Sequence edits to an antibody Fv against a four helix bundle protein from Sphingobacteriaceae

The target is a four helix bundle protein from Sphingobacteriaceae, and its sequence may be one domain of a longer protein: MRDFKKLEVWKKSHELNLFVYSNLLPKFPLSEHQDLLSQTKKAAFAISSNIVKGCGKFREVDFALYLEAALGAVYELEFCCLLSSDLAYFNSDEQLKTTQLLDEVKAMLIGIIRKINNKRSAGDKRFSLTGL

The starting design is an antibody Fv, with VH and VL each numbered sequentially: VH: DVQLQESGPSLVKPSQTLSLTCSVTGDSITNQDWSWIRKFPGNRLEYMGYVNRGGVTRYNPSLKSRISITRDTSKNQYYLDLNSVTTEDTATYYCANEDGDYWGQGTLVTVSA VL: DIVLTQSPATLSVTPGNSVSLSCRASQSVSNLLHWYQQKSHESPRLLIKYASQLMSGIPSRFSGSGSGTDFTLSINSVETEDFGMYFCQQTLVFPYTFGGGTKLEIK

Modelled complex:
Amino acid sequence: MRDFKKLEVWKKSHELNLFVYSNLLPKFPLSEHQDLLSQTKKAAFAISSNIVKGCGKFREVDFALYLEAALGAVYELEFCCLLSSDLAYFNSDEQLKTTQLLDEVKAMLIGIIRKINNKRSAGDKRFSLTGL
Amino acid sequence: DVQLQESGPSLVKPSQTLSLTCSVTGDSITNQDWSWIRKFPGNRLEYMGYVNRGGVTRYNPSLKSRISITRDTSKNQYYLDLNSVTTEDTATYYCANEDGDYWGQGTLVTVSA
Amino acid sequence: DIVLTQSPATLSVTPGNSVSLSCRASQSVSNLLHWYQQKSHESPRLLIKYASQLMSGIPSRFSGSGSGTDFTLSINSVETEDFGMYFCQQTLVFPYTFGGGTKLEIK
Repeated sequence: MRDFKKLEVWKKSHELNLFVYSNLLPKFPLSEHQDLLSQTKKAAFAISSNIVKGCGKFREVDFALYLEAALGAVYELEFCCLLSSDLAYFNSDEQLKTTQLLDEVKAMLIGIIRKINNKRSAGDKRFSLTGL
Repeated sequence: DVQLQESGPSLVKPSQTLSLTCSVTGDSITNQDWSWIRKFPGNRLEYMGYVNRGGVTRYNPSLKSRISITRDTSKNQYYLDLNSVTTEDTATYYCANEDGDYWGQGTLVTVSA
Repeated sequence: DIVLTQSPATLSVTPGNSVSLSCRASQSVSNLLHWYQQKSHESPRLLIKYASQLMSGIPSRFSGSGSGTDFTLSINSVETEDFGMYFCQQTLVFPYTFGGGTKLEIK
């Protein structure tokens, strides 16, 4: 198990969430508050929350599953932000900053997941899903 | 080239409404978010509020319900109305895009009897 | 509201020397801290966005650092055109707020 506050990927995801909540969500019109605003908010939150949940797991394979869920939420937020920008809710600076933060979190998640997978591929068999 | 220019009265009497116009050239006002900022005597800056590309407004609570920011997309202008002014509202008023890249030159408004 | 405290209030420097300007926030603002320059009879000019991101057209002698509550604007080899007022601004918590400014003057 891990202290999530010490993970660089969590710290960057927290920075992303602070930007989304403080600078993006207030820009949505009232008509989107139950729709695209809500979806954007949920996707951003899910990134950090899945990293945190993974930190509660003692098996590396379970940690990796939660990081993959976080990566899925990164793609969902990317979609929400692209749609919001195309609908003219966000300006170009907001789109650029969000893309920058998303890409950083994405790269960190992929890197950690690959490290876990390479360990298993190199014959480290401390875990087996079928060896239950 | 985006350019902003403030216009309006330089002298307003207490209890009246301060009304300013920001004229934008070089881009459509629907393409950006727009702010009003003021600088008091003594170099204190105050963020007053914004209107975003979708017409959503947000106002500094220190101005309570005295402030209104509106747009006219056909004139490519946005506006500040500040009601019930006092001498404490004497300041240089700036229009700017919310990103901070473009500022008007500022207009001094004096509130005096 | 988040209070931004800038120090020193006035900084006298001989051109060619380097300086650092401080901005301290009353609570964390993450990296949502920006630096402006304002010369006499001019409008504010954005120098640094998001604590350390140098804006296009700003000389590379300007740099920003910090996160959370403590931020620094650095000017390496000050030039005569750099004299004026410098303000920090936070955009994490609305209303957005500015620091009280630092006056950079020739000495």

Every structure and outcome reported here was computed by a model, and none has been tested at the bench.

Trial 1 made the edit L32V in CDR-L1 of VL, and the variant ranked lower than the incumbent, here the starting design. L32 had rested against target F19, whereas V32 made no steady contact with the target. The likely reason is size: valine is shorter than leucine and probably left F19 less well covered. A new contact between VL S30 and target E15 did not make up the difference. The starting design stayed the incumbent.

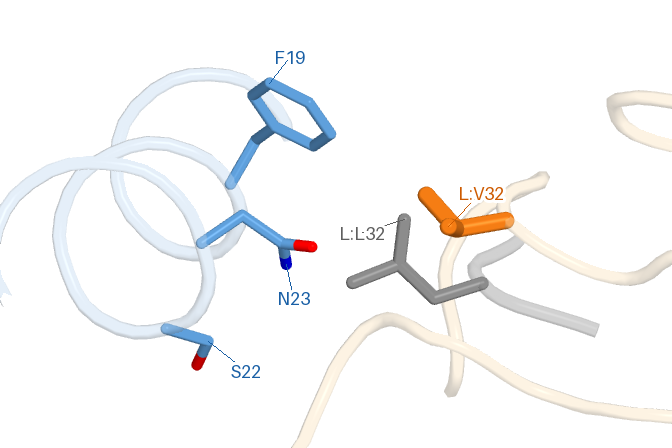
Close-up of VL L32V, with the old side chain in gray, the new one in orange and target residues F19, S22 and N23 in blue. Only one of the repeated predictions is pictured each time, with dashes for its possible hydrogen bonds; the text follows the consensus of the predictions, so the two can differ.

Trial 2 combined E98D in CDR-H3 of VH with L92F and V93F in CDR-L3 of VL; predicted binding was improved. L92 had touched only target L18, while F92 covered E15, L18 and F19 and its backbone hydrogen-bonded to N23. V93 had no steady contact, but F93 reached L18. These larger aromatic side chains probably buried more of the target's nonpolar surface. In VH, E98 lost its salt bridge with target K27, and its like charge no longer sat near E94; D98 touched nothing steadily. VH D33 also lost its salt bridge with K27. The three edits were not separated, so none can be credited alone. All three passed into the new incumbent.

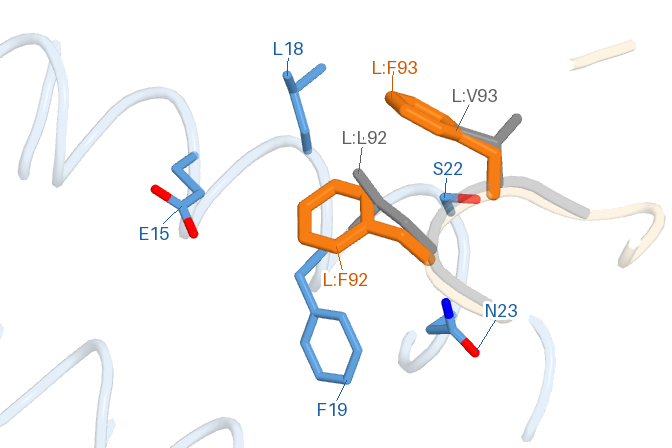
Close-up of VL L92F and V93F, with the old binder laid onto the new pose and target residues E15, L18, F19, S22 and N23 drawn.

Trial 3 joined Y50W in CDR-H2 of VH to F92G and Y96L in CDR-L3 of VL, and was predicted to be strongly deleterious. In the incumbent, VH Y50 lay against target K27, F92 covered E15, L18 and F19, and Y96 hydrogen-bonded to N23. The model gave no reliable pose for the variant, so its new contacts cannot be read. Glycine has no side chain to replace the phenylalanine, which may have contributed, but the edits came together. The incumbent was kept.

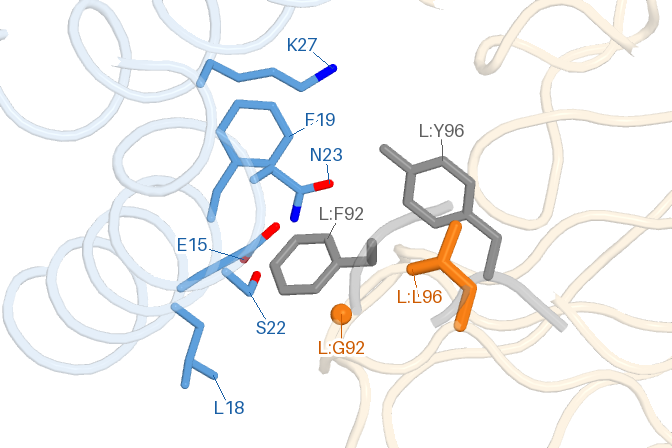
Close-up of VL F92G and Y96L, with target residues E15, L18, F19, S22, N23 and K27 drawn.

Trial 4 tested D33Y in CDR-H1 of VH, and the variant ranked far lower. D33 had hydrogen-bonded to target N91, with its negative charge near that of E94. Again no trustworthy pose was returned. Tyrosine is much bulkier than aspartate and carries no charge, so it was probably a poor substitute here, even though the edit removed a like charge from beside E94. D33 remained.

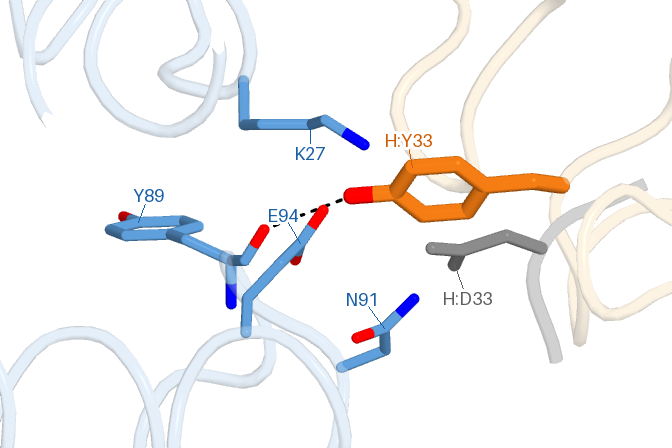
Close-up of VH D33Y, with target residues K27, Y89, N91 and E94 drawn.

Trial 5 introduced V56Y in CDR-H2 of VH; its predicted effect was large and negative. V56 had nestled against target K27 and P29. Y56 kept P29 and added Y89 but gave up K27, and the backbone hydrogen bond from VL F94 to target S22 disappeared. The larger ring may have fitted this spot less well than compact valine. V56 was retained.

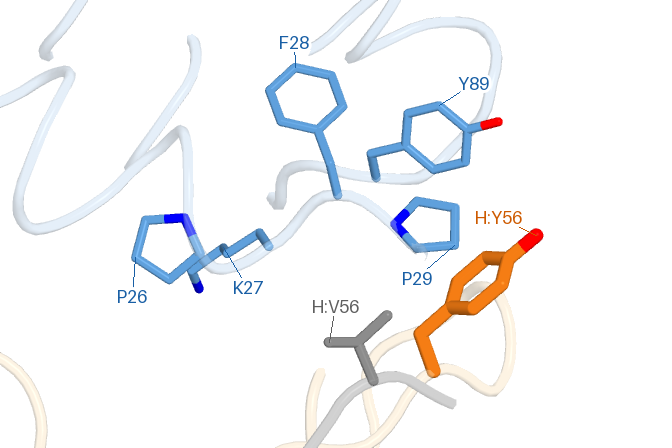
Close-up of VH V56Y, with target residues P26, K27, F28, P29 and Y89 drawn.

Trial 6 placed a tyrosine one turn of sequence away, with G54Y in CDR-H2 of VH, and was computed to be highly unfavorable. G54 had only grazed target A88, while Y54 hydrogen-bonded to the backbone of L87 and lay against Y89. Elsewhere, VH D33 exchanged its hydrogen bond to N91 for a salt bridge with K27, VH V56 left K27, and VL Y50 lost its hydrogen bond to D93. The bulk of tyrosine may have disturbed these neighbors, although the contacts do not fully explain so large a drop. G54 stayed in place.

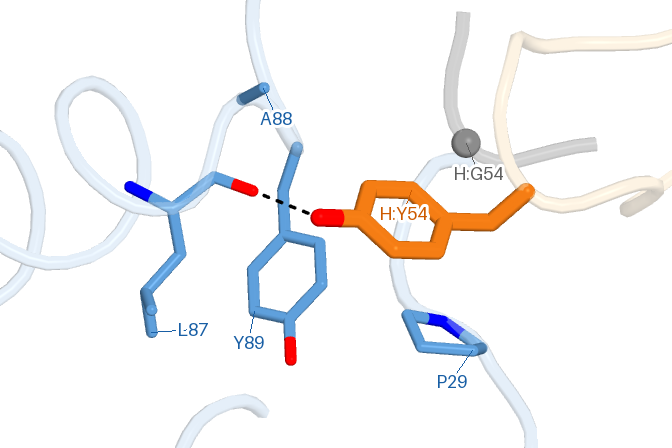
Close-up of VH G54Y, with target residues P29, L87, A88 and Y89 drawn.

Trial 7 carried F94V in CDR-L3 of VL, and predicted binding was greatly reduced. The backbone of F94 had hydrogen-bonded to target S22. V94 touched S22 through packing instead, and the nearby hydrogen bond from VL Y96 to N23 was lost. Valine is smaller and not aromatic, so it may have supported this part of the loop less well. The incumbent did not change.

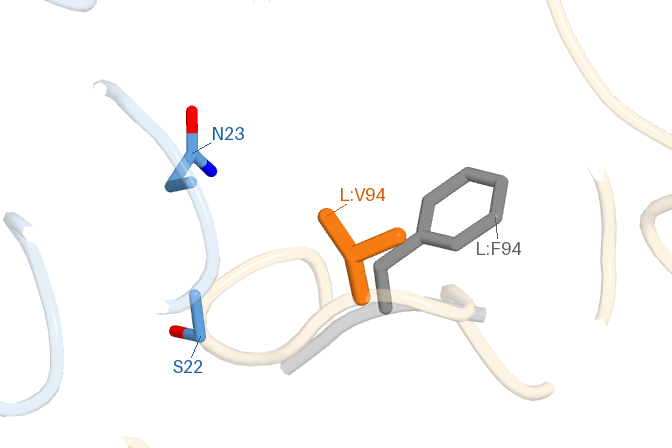
Close-up of VL F94V, with target residues S22 and N23 drawn.

Trial 8 returned to CDR-L1 of VL with L32N, and this edit ranked higher. L32 had lain against target F19 and K97. N32 gave up F19 but kept its contact with K97 and added a hydrogen bond to it, while VL Y50 lost its hydrogen bond to D93. A small polar side chain probably suits the charged lysine better than leucine does. N32 joined the incumbent.

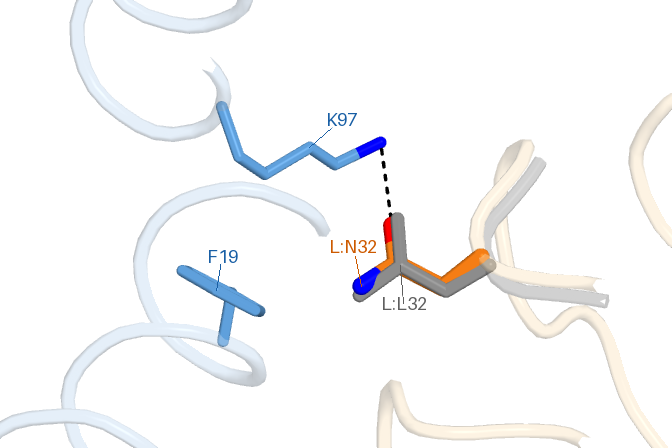
Close-up of VL L32N, with target residues F19 and K97 drawn.

Trial 9 made the single edit F92L in CDR-L3 of VL, and was predicted to be deleterious. F92 had spanned target E15, L18, F19 and K97; L92 held only L18, plus a backbone hydrogen bond to N23. Hydrogen bonds from VL S30 to E15 and K97, and from N32 to K97, were also lost. VH D33, N52 and D99 gained contacts with N91, K27 and D93, respectively, without rescuing the ranking. Leucine's smaller, non-aromatic side chain probably covered too little surface. F92 was kept.

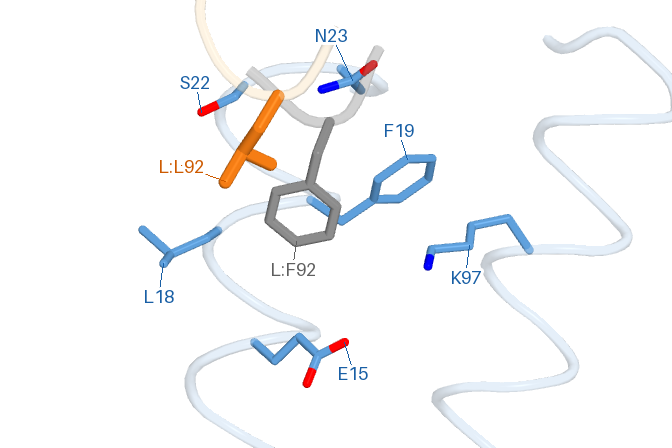
Close-up of VL F92L, with target residues E15, L18, F19, S22, N23 and K97 drawn.

Trial 10 combined D101Y in CDR-H3 of VH with N31S and N32M in CDR-L1 of VL, and ranked lower. Position 101 had no steady target contact before or after. S31 preserved the hydrogen bond that N31 made to target K97. M32 touched F19 and K97 but lost the hydrogen bond of N32 to K97, as might be expected of a nonpolar side chain. The edits were not separated, and none was carried forward.

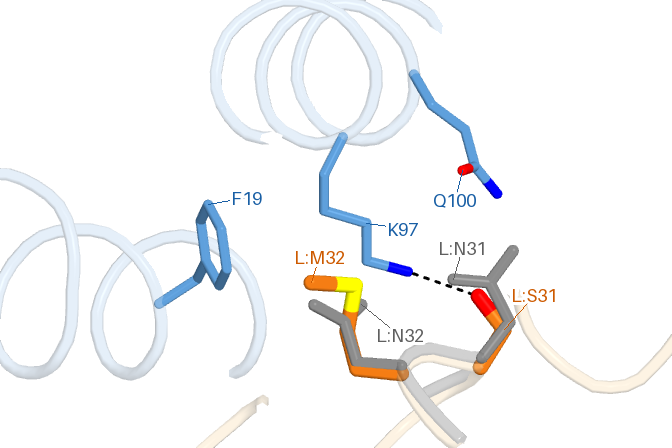
Close-up of VL N32M and N31S, with target residues F19, K97 and Q100 drawn.

Trial 11 brought together Y50F in VH and F93Y and Y96E in VL; the combination was computed to be highly unfavorable. F50 still lay against target K27, as Y50 had. Y93 moved from L18 to S22, and E96 lost the slight contact Y96 had with N23 and K27. The added polarity at position 93 may suit L18 less well, but the share of each edit is unknown. The incumbent stood.

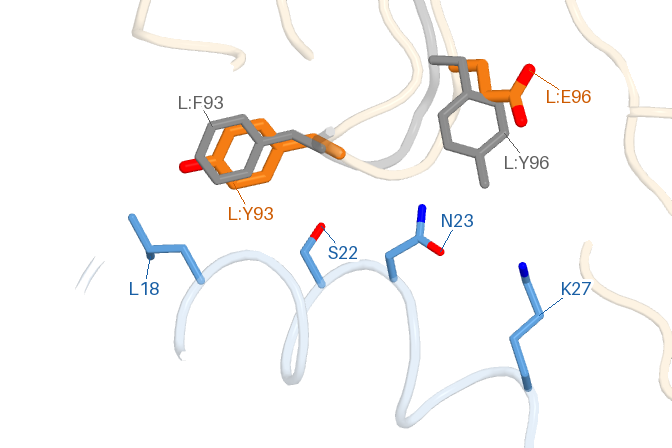
Close-up of VL F93Y and Y96E, with target residues L18, S22, N23 and K27 drawn.

Trial 12 paired R53N in CDR-H2 of VH with S30Y and Y96W in VL, and its predicted effect was strongly negative. R53 had touched target A88 and N91 and hydrogen-bonded to the backbone of F90; N53 kept only a hydrogen bond, to the backbone of A88. Y30 lay against E15 and L18 but lost S30's hydrogen bonds to E15 and K97. W96 made only slight contact, and the backbone hydrogen bonds of VL T91 and F94 vanished. Asparagine's shorter reach may have contributed, though the edits were not separated. All three were dropped.

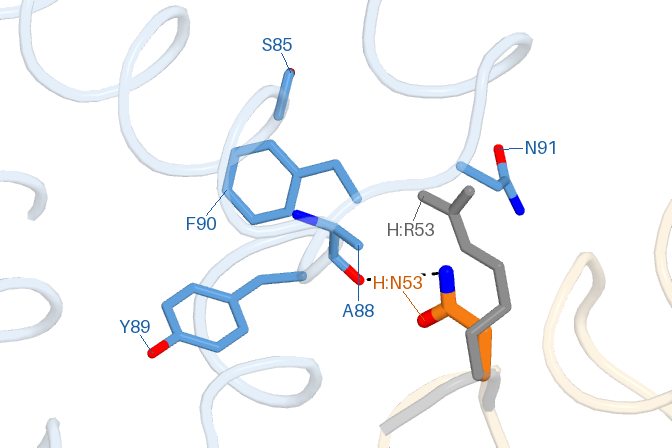
Close-up of VH R53N, with target residues S85, A88, Y89, F90 and N91 drawn.

Trial 13 isolated N31S in CDR-L1 of VL, and predicted binding was essentially unchanged. Both residues hydrogen-bonded to target K97, which fits two small polar side chains doing the same job. N31 stayed in the incumbent.

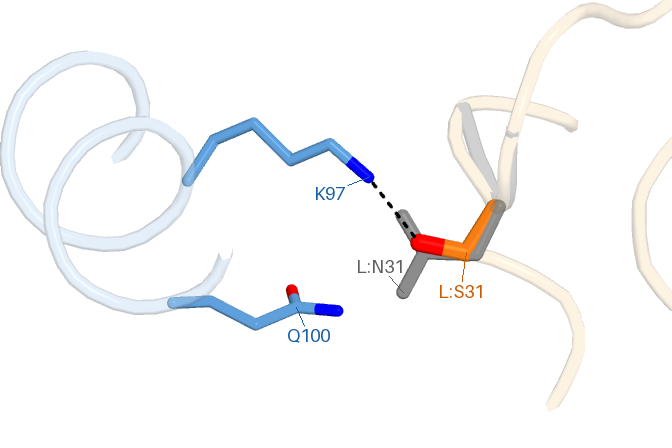
Close-up of VL N31S, with target residues K97 and Q100 drawn.

Trial 14 put N31S in VL together with Q32R and G54V in VH, and was predicted to be beneficial. S31 again kept the hydrogen bond to target K97, and R32, like Q32, had no steady contact. V54 rested against A88 and Y89, where G54 had only grazed A88, while VH R53 lost its contact with N91. A modest nonpolar side chain may suit this surface, but Q32R was not tested apart from G54V. All three edits entered the incumbent.

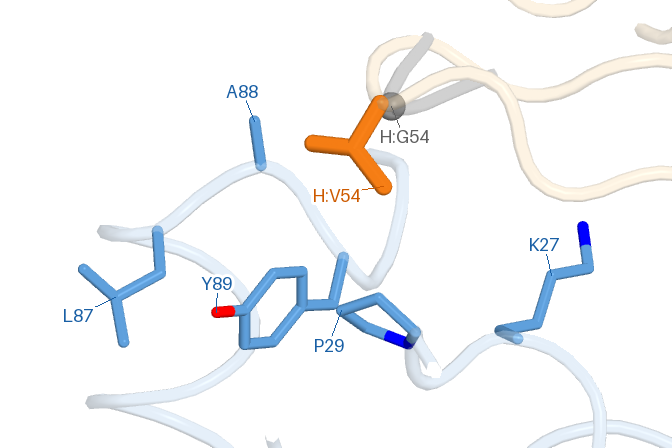
Close-up of VH G54V, with target residues K27, P29, L87, A88 and Y89 drawn.

Trial 15 tried N32H in CDR-L1 of VL, and the variant ranked lower. N32 had both touched and hydrogen-bonded to target K97; H32 lay against F19 instead. VL S30 lost its hydrogen bond to K97, VH D33 and Y50 lost their contacts with K27, and VL Y50 gained one with K97. Histidine is larger than asparagine and can carry positive charge, which may be unwelcome near a lysine. N32 was retained.

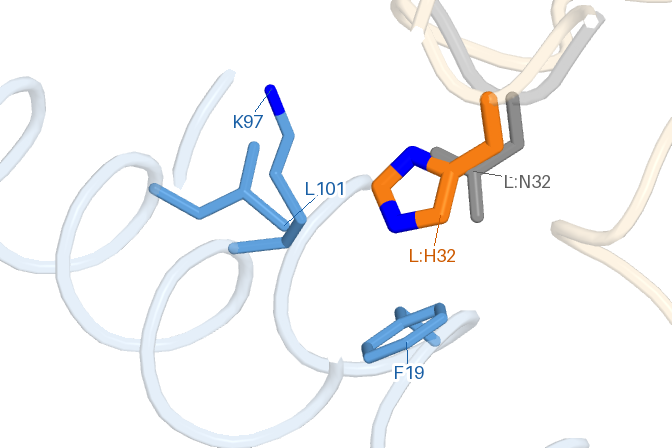
Close-up of VL N32H, with target residues F19, K97 and L101 drawn.

The overall best was therefore the design from trial 14, which ranked far higher than the starting design. It carries Q32R, G54V and E98D in VH and N31S, L32N, L92F and V93F in VL: VH: DVQLQESGPSLVKPSQTLSLTCSVTGDSITNRDWSWIRKFPGNRLEYMGYVNRVGVTRYNPSLKSRISITRDTSKNQYYLDLNSVTTEDTATYYCANDDGDYWGQGTLVTVSA VL: DIVLTQSPATLSVTPGNSVSLSCRASQSVSSNLHWYQQKSHESPRLLIKYASQLMSGIPSRFSGSGSGTDFTLSINSVETEDFGMYFCQQTFFFPYTFGGGTKLEIK

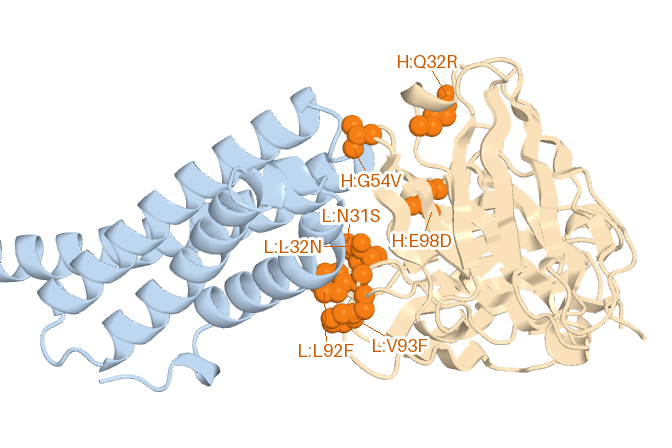
The whole final complex, with the target in pale blue, the binder in pale orange and the side chains that differ from the start as orange spheres.

For this target, the predictions favor a broad aromatic side chain at VL position 92, set against E15, L18 and F19; leucine there ranked lower when tested alone. Phenylalanine at 93 reaches L18, but its share of the gain was never isolated. F94 is best kept over valine, and Y96 is best left alone, since leucine, glutamate and tryptophan all appeared in much poorer combinations. Near K97, VL position 32 favors asparagine over leucine, valine or histidine, and probably over methionine, while position 31 accepts asparagine or serine. In VH, the predictions favor keeping D33, which can pair with K27 and N91, and compact V56 beside K27 and P29. Position 54 seems to tolerate valine but not tyrosine. Y50 and R53 are sensibly retained, though their replacements were tested only alongside other edits. The main things to avoid are bulky rings at VH 33, 54 and 56, and the loss of aromatic cover at VL 92.